The target was a PRC-barrel domain-containing protein from Archaeoglobi, possibly a single domain of a longer chain. Its binding site spread across several strands, the neighbouring loops and the helices near the C-terminus, mixing hydrophobic patches with charged side chains. The binder was an antibody Fv.

Target sequence: MEMICKFVVKDGKIIGESIDVFENNLIVKSGSDFIGIPLESVVEVDKERITVKDFDESLAKEVGKKWMVEKSKPVSLEELEKMGL

Starting binder: VH: DVQLQESGPSLVKPSQTLSLTCSVTGDPETIFLWSWIRKFPGNRLEYMGYVDFDGDTDYNPSLKSRISITRDTSKNQYYLDLNSVTTEDTATYYCANDFFRYWGQGTLVTVSA VL: DIVLTQSPATLSVTPGNSVSLSCRASQSVAKFLHWYQQKSHESPRLLIKYGNMTKSGIPSRFRGRGRGTRFRLSINSVETEDFGMYFCQQDGVLPDTFGGGTKLEIK

Backbone model:
Amino acid sequence: MEMICKFVVKDGKIIGESIDVFENNLIVKSGSDFIGIPLESVVEVDKERITVKDFDESLAKEVGKKWMVEKSKPVSLEELEKMGL
Amino acid sequence: DVQLQESGPSLVKPSQTLSLTCSVTGDPETIFLWSWIRKFPGNRLEYMGYVDFDGDTDYNPSLKSRISITRDTSKNQYYLDLNSVTTEDTATYYCANDFFRYWGQGTLVTVSA
Amino acid sequence: DIVLTQSPATLSVTPGNSVSLSCRASQSVAKFLHWYQQKSHESPRLLIKYGNMTKSGIPSRFRGRGRGTRFRLSINSVETEDFGMYFCQQDGVLPDTFGGGTKLEIK
């Protein structure tokens, strides 16, 4: 089941959209913020939604920051050309 | 399906406040995030800001002193107020929701004396 | 602010041919680049999210690629209903910004 580009739902409310899986966390874009929700907190995955149970919000924000650092690392022009971009 | 419709005046005088309403119809499951975007003559698009389900906002810094985005969840309506408009604010205004998955049809607002 | 530079500004094509539209970001936006189509007198329509994820209901002739600063939208075998404006948009670095657009027109 695809884990990316789905609405992430907690307590019947959409809290963001799934954008990546990183170090056993679901990365969720919530407005301008990024958070990482442990995969163990995922309760259900369907075609358009991922339902999560409660998670540590402070830790989730820390995971989101770590993910941003890892994904924002510079990609050289040489590397982009090797990817055919 | 969710449908969005902008409404409000098509003509606003300089120095006034531009006020628009976005009405949502259809069968939305959960409203998360509501955005306003505008398209200037010449096809340049500008993100204006959003309000989320908690009422928290994020505004484009270029508009921050003049913009207010609010919501009334009981009416499924979202509002844009842009203060102290000039002719440079003439644009087609769009509401959009949930990471720009759904867009309204747009409403042209002309700012003219 | 992140500047998204789309090229070419205008692309003339005969239906049946394939095209590739470019969007380049002034700094990395990771995979947070999205593509929209806007036909005359219509609202924007989301085609592709996160560089390469085609939205449900979008024809398979539309494909996206890219990461970081370089992104492309390909349209395989252009159909007459495909003519219009194409915009890229990023939401990886605040504030969200849009490219200047590529006009796809009949040759």

Binder residues carry the prefix H: or L: for the heavy or light chain, and unprefixed residues belong to the target. Numbering runs sequentially along each chain rather than by an antibody scheme. Every structure and outcome here came from prediction, not from measurement in a laboratory. Each mutant was compared with the parent, meaning the best design up to that point.

The first mutant had tryptophan in place of L:Asp96, in CDR-L3, and was predicted to be neutral. The aspartate had no steady contact, whereas the indole rested against Gly31 in a target loop. Nearby aromatics gained some contacts and lost others, which may have cancelled any benefit. The parent stayed.

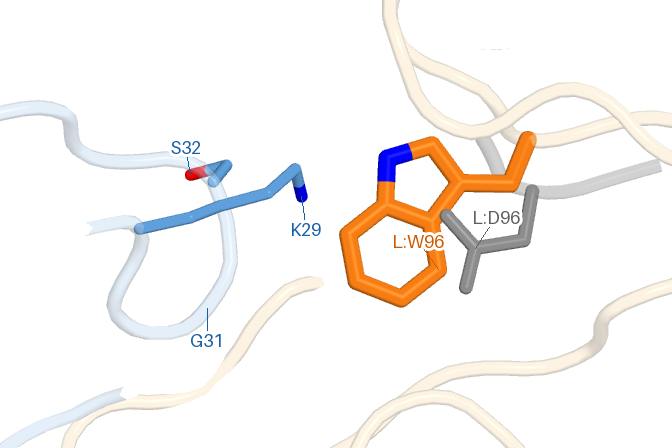
Tryptophan in place of L:Asp96 near Lys29, Gly31 and Ser32, with the old side chain gray, the new one orange and target residues blue. These views use one predicted model apiece and draw its polar contacts as dashes; the text counts only contacts that most of the models share.

Serine in place of H:Thr30 and tyrosine in place of H:Phe32, both in CDR-H1, came with leucine in place of L:Phe32 in CDR-L1. Together they were predicted to be advantageous. The serine gave up the threonine's contact with Ile14, and the tyrosine packed only on Ile14, where phenylalanine had also covered Ile15, Gly16 and Ser30. The leucine kept the hydrophobic patch of Ile19, Phe34 and Trp67 and also reached Lys29. These contacts did not clearly explain the gain, and no single substitution could claim it. All three were carried forward.

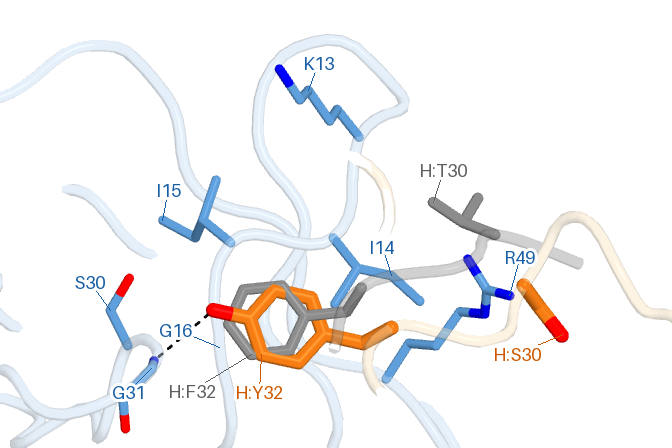
Tyrosine in place of H:Phe32 and serine in place of H:Thr30, beside Ile14, Ile15, Gly16 and Ser30.

Tyrosine in place of L:Ala30, in CDR-L1, was predicted to be strongly beneficial. Alanine had touched the helical residues Trp67, Met68 and Lys71. Tyrosine packed on Trp67 and Lys71 and extended to Asp20, with which it formed a hydrogen bond. A broad ring with a polar tip plausibly suited this junction of nonpolar surface and carboxylate. The heavy chain also gained contacts at Gly31 and Ser32. This mutant became the parent.

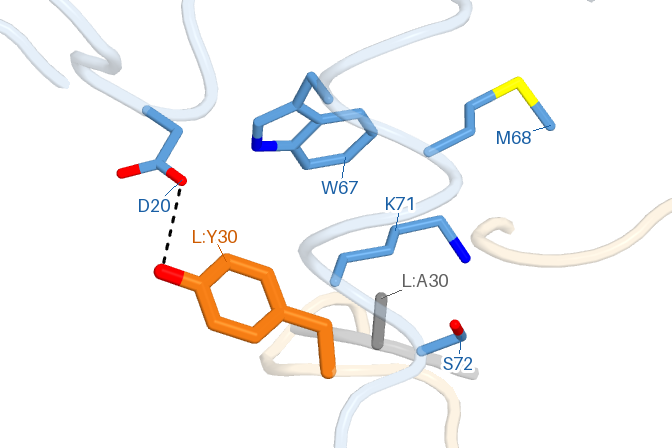
Tyrosine in place of L:Ala30, with Asp20, Trp67, Met68 and Lys71.

With phenylalanine in place of L:Gly92, in CDR-L3, the change was expected to help. Glycine had offered only a backbone hydrogen bond to Lys71. The ring instead lay against Phe34, Trp67, Met68, Lys71 and Ser72, and burying this largely hydrophobic surface probably supplied the gain. The design improved even though framework L:Arg67 came close to the like charge of Lys71. The phenylalanine was kept.

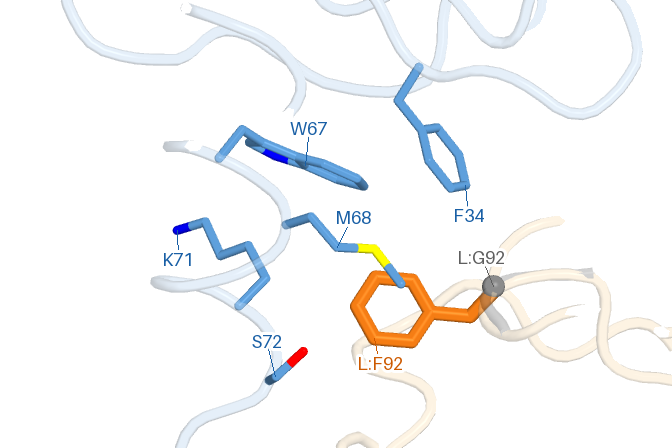
Phenylalanine in place of L:Gly92, among Phe34, Trp67, Met68, Lys71 and Ser72.

Glutamate in place of H:Asp58 (CDR-H2), asparagine in place of L:Tyr50 (CDR-L2) and lysine in place of L:Phe92 were jointly predicted to be deleterious. Either acid merely grazed Ser32. Asparagine lost the tyrosine's packing on Ile4, Cys5, Glu17 and Ile19, along with its hydrogen bond to Glu17. Lysine touched Met68 and hydrogen-bonded to Ser72 but abandoned Phe34, Trp67 and Lys71. Losing the aromatic packing was the likely cost, although the share of each position was unresolved. The parent was retained.

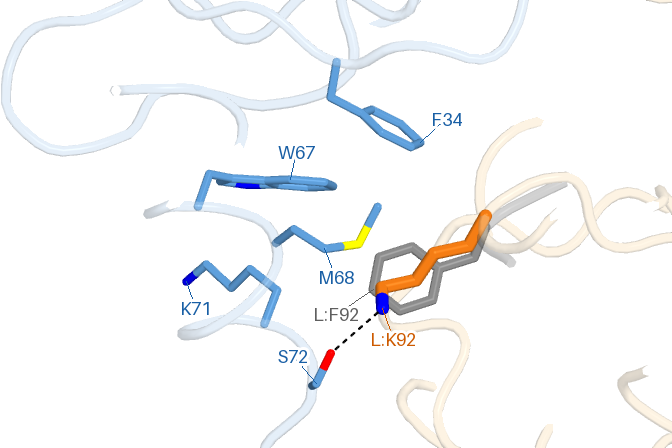
Lysine in place of L:Phe92, near Phe34, Trp67, Met68 and Ser72.

Asparagine in place of H:Tyr32 was predicted to be tolerated. In the current parent, the tyrosine covered Ile14, Ile15, Gly16 and Ser30 and hydrogen-bonded to the backbones of Ile15 and Gly31. Asparagine kept only Ile14, while H:Phe99 picked up Gly16. A well-connected residue can evidently be replaceable, perhaps because a neighbour compensates. With nothing gained, the tyrosine remained.

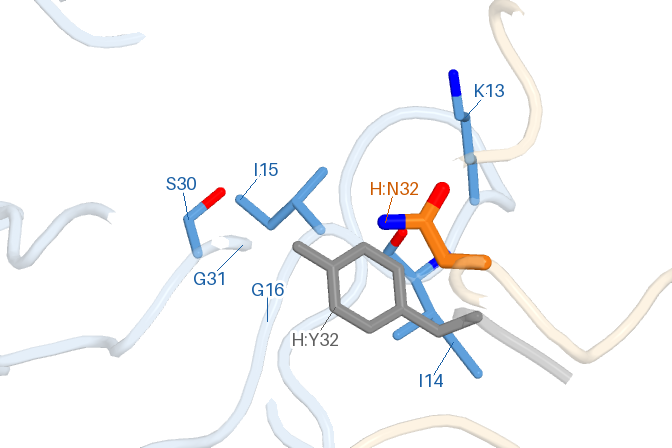
Asparagine in place of H:Tyr32, alongside Ile14, Ile15, Gly16, Ser30 and Gly31.

The next mutant restored alanine in place of L:Tyr30 and was predicted to be neutral. Contacts with Asp20 and Trp67 disappeared, leaving Lys71, and the close approach of L:Arg67 to Lys71 was relieved. Why did the reversal cost so little when the original substitution had helped so much? L:Phe92 now also covered Trp67 and Lys71, so the two rings may have been partly redundant. The parent kept its tyrosine.

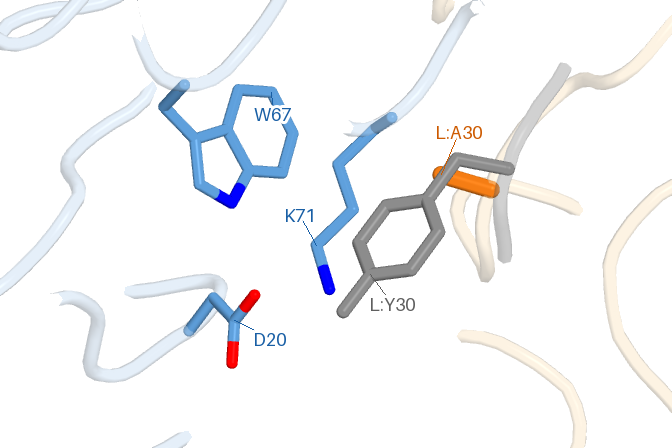
Alanine in place of L:Tyr30, with Asp20, Trp67 and Lys71.

Tyrosine in place of L:Asp91, in CDR-L3, was expected to hurt. Both residues packed on Lys29 and hydrogen-bonded to it through the backbone, but tyrosine removed a negative charge beside that lysine. Further off, Glu17 lost its salt bridge with L:Lys49 and its contacts with L:Tyr50. The lost charge, or a shift forced by the bulkier ring, may have been responsible. Aspartate stayed.

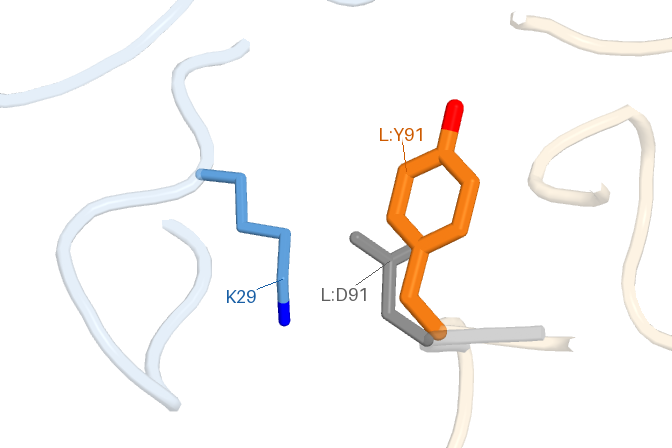
Tyrosine in place of L:Asp91, next to Lys29.

Another mutant combined arginine in place of H:Tyr50 (CDR-H2), tryptophan in place of H:Phe99 (CDR-H3) and threonine in place of L:Ser28 (CDR-L1), and was predicted to be tolerated. Arginine surrendered the tyrosine's hold on Gly31 and Ser32 and placed a positive charge near Lys29. Tryptophan added Gly16 to the existing contacts with Glu17 and Lys29, threonine settled on Ser72, and L:Asp91 formed a salt bridge with Lys29. Gains and losses may have balanced, and none of the substitutions was adopted.

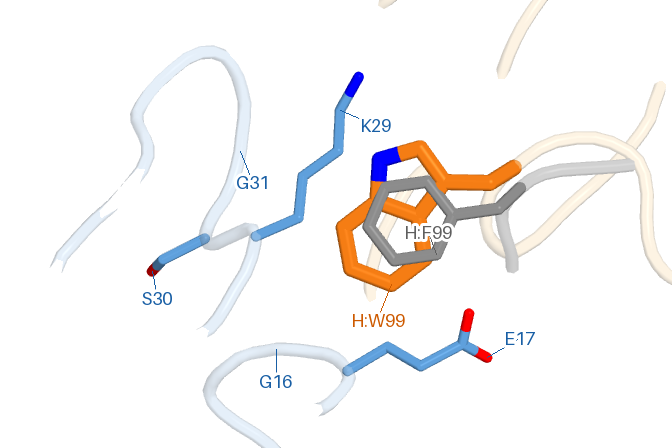
Tryptophan in place of H:Phe99, near Gly16, Glu17 and Lys29.

Glycine in place of H:Leu33, in CDR-H1, was expected neither to help nor to hurt. The leucine's packing on Gly31 vanished, as did the hydrogen bond from H:Tyr32 to the Ile15 backbone, while H:Phe99 reached Gly16. The leucine seemed to contribute little, but the parent was left as it was.

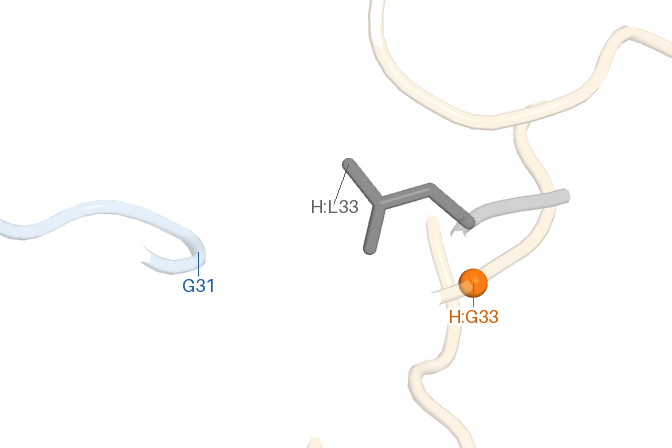
Glycine in place of H:Leu33, opposite Gly31.

Glycine in place of H:Tyr32, serine in place of H:Asp54 (CDR-H2) and tyrosine in place of H:Phe99 were together predicted to be neutral. Glycine only brushed Ile14, and serine forfeited a salt bridge with Lys13. The new tyrosine packed on Phe7, Gly16 and Glu17 and hydrogen-bonded to the backbones of Lys29 and Gly31. It may have made up for the losses, though it was never tested alone. The parent did not change.

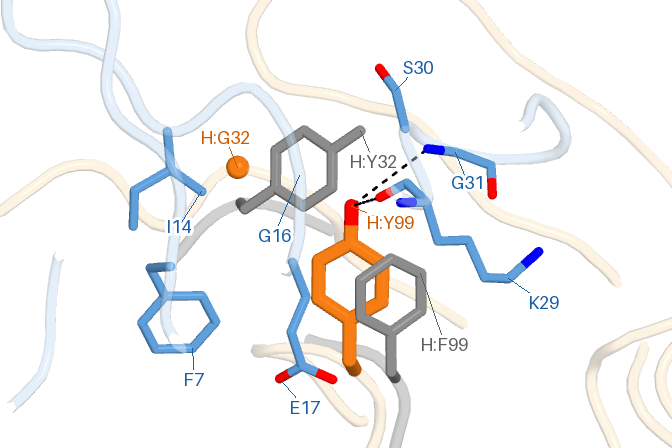
Tyrosine in place of H:Phe99 and glycine in place of H:Tyr32, with Phe7, Ile14, Gly16, Glu17, Lys29 and Gly31.

Leucine in place of L:Ser28 was predicted to be tolerated. Serine had skimmed Lys71, Ser72 and Lys73, whereas leucine packed on Lys73 and Pro74. Meanwhile L:Arg70 lost contact with Leu80. Extra packing at this apparently peripheral spot brought no net gain, so serine was retained.

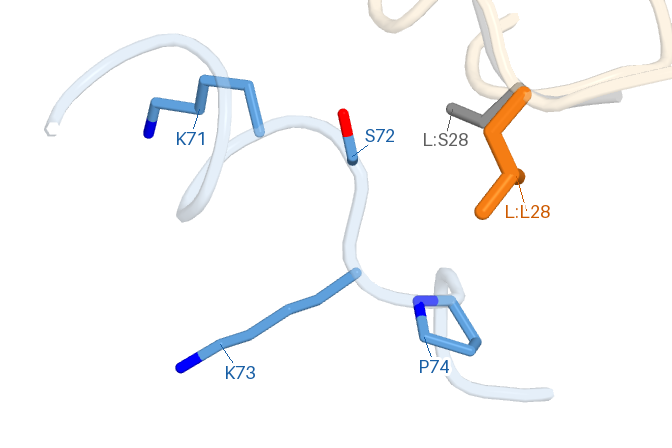
Leucine in place of L:Ser28, beside Lys71, Ser72, Lys73 and Pro74.

For tryptophan in place of H:Asp98, in CDR-H3, the predicted effect was neutral. Aspartate had packed on Phe7, and the indole lay against Gly16 instead. The larger side chain seemed to swap one contact for another, and it was not carried forward.

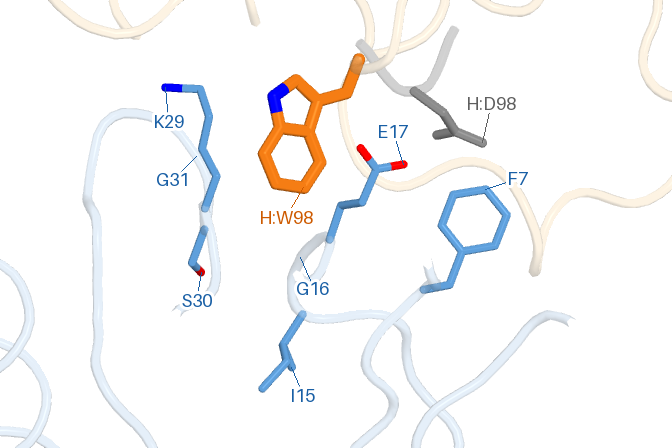
Tryptophan in place of H:Asp98, near Phe7 and Gly16.

Phenylalanine in place of L:Tyr50 was predicted to be tolerated. The ring still packed on Ile4, Cys5, Glu17 and Ile19, and only the hydrogen bond to Glu17 was lost. This comparison isolated the hydroxyl and suggested that it was dispensable. The parent stood.

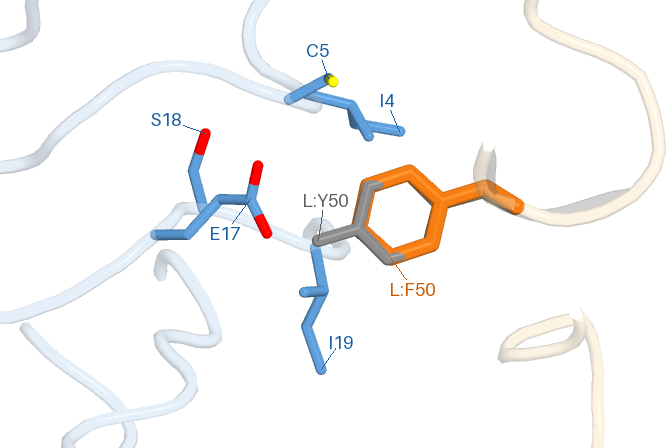
Phenylalanine in place of L:Tyr50, against Ile4, Cys5, Glu17 and Ile19.

Histidine in place of H:Asp98, arginine in place of L:Tyr30 and lysine in place of L:Tyr50 were predicted to be severely damaging as a set. Histidine made only glancing contact with Phe7 and Ile14. Arginine formed a salt bridge with Asp20, kept Trp67 and exchanged Lys71 for Ser72. Lysine kept the tyrosine's packing partners and formed a salt bridge with Glu17. The heavy chain, however, lost contacts at Lys13, Ile15 and Gly31. Burying charges where rings had been may have cost more than the salt bridges returned, but no single cause was isolated. The mutant was set aside.

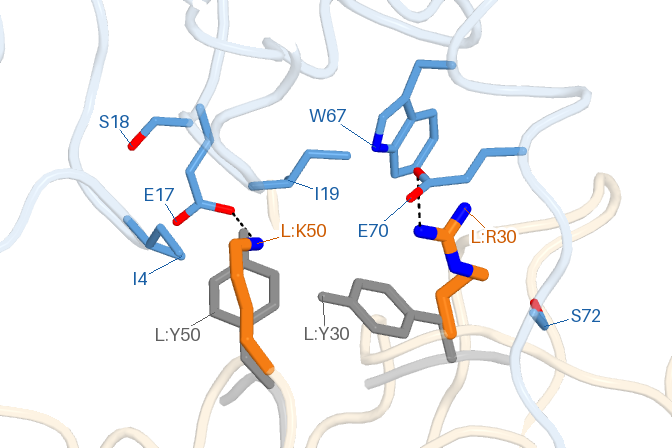
Lysine in place of L:Tyr50 and arginine in place of L:Tyr30, with Ile4, Glu17, Ile19, Trp67 and Ser72.

Serine in place of H:Asp58 was predicted to be neutral. Like the aspartate, it hardly reached Ser32, suggesting that this position had little part in the interface. The parent was unchanged.

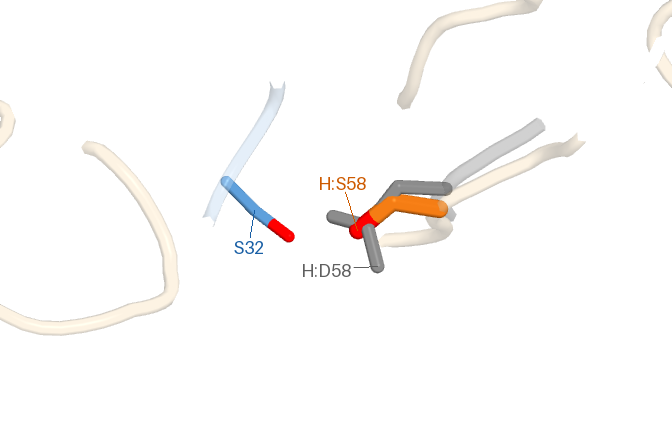
Serine in place of H:Asp58, near Ser32.

The best design overall was the fourth mutant, carrying H:Ser30, H:Tyr32, L:Tyr30, L:Leu32 and L:Phe92. It was predicted to be far better than the starting binder, and its interface was modelled with confidence.

Final binder: VH: DVQLQESGPSLVKPSQTLSLTCSVTGDPESIYLWSWIRKFPGNRLEYMGYVDFDGDTDYNPSLKSRISITRDTSKNQYYLDLNSVTTEDTATYYCANDFFRYWGQGTLVTVSA VL: DIVLTQSPATLSVTPGNSVSLSCRASQSVYKLLHWYQQKSHESPRLLIKYGNMTKSGIPSRFRGRGRGTRFRLSINSVETEDFGMYFCQQDFVLPDTFGGGTKLEIK

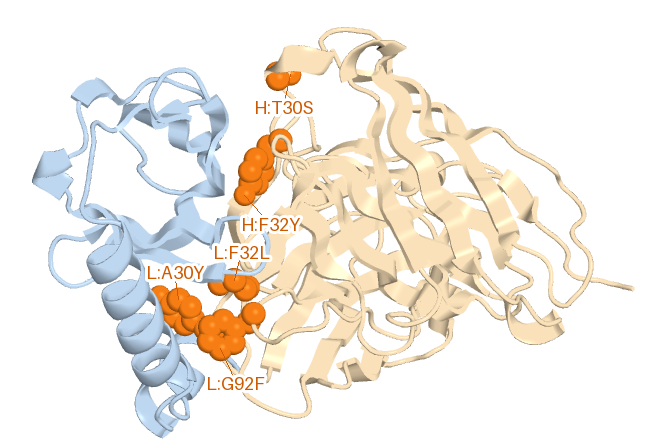
The final complex, with the target pale blue, the binder pale orange and side chains that differ from the start shown as orange spheres.

The predictions favored a binder whose light chain covered the target's hydrophobic patches with rings. Around Phe34, Trp67, Met68 and Lys71, that meant phenylalanine at L:92, with L:Leu32 alongside on Ile19 and Phe34. Tyrosine at L:30 bridged to Asp20, though it mattered much less once L:Phe92 was present. Over Ile4, Cys5 and Ile19, either tyrosine or phenylalanine served at L:50. Aspartate was preferred to tyrosine at L:91 beside Lys29, and the best design kept L:Lys49 paired with Glu17.

The heavy chain was more forgiving. Positions H:32, H:33, H:58 and H:98 each accepted a quite different side chain, while H:99 was only ever tested with aromatics. The predictions argued against bulk at L:91 and against trading several light-chain rings for polar or charged residues at once, even when new salt bridges appeared.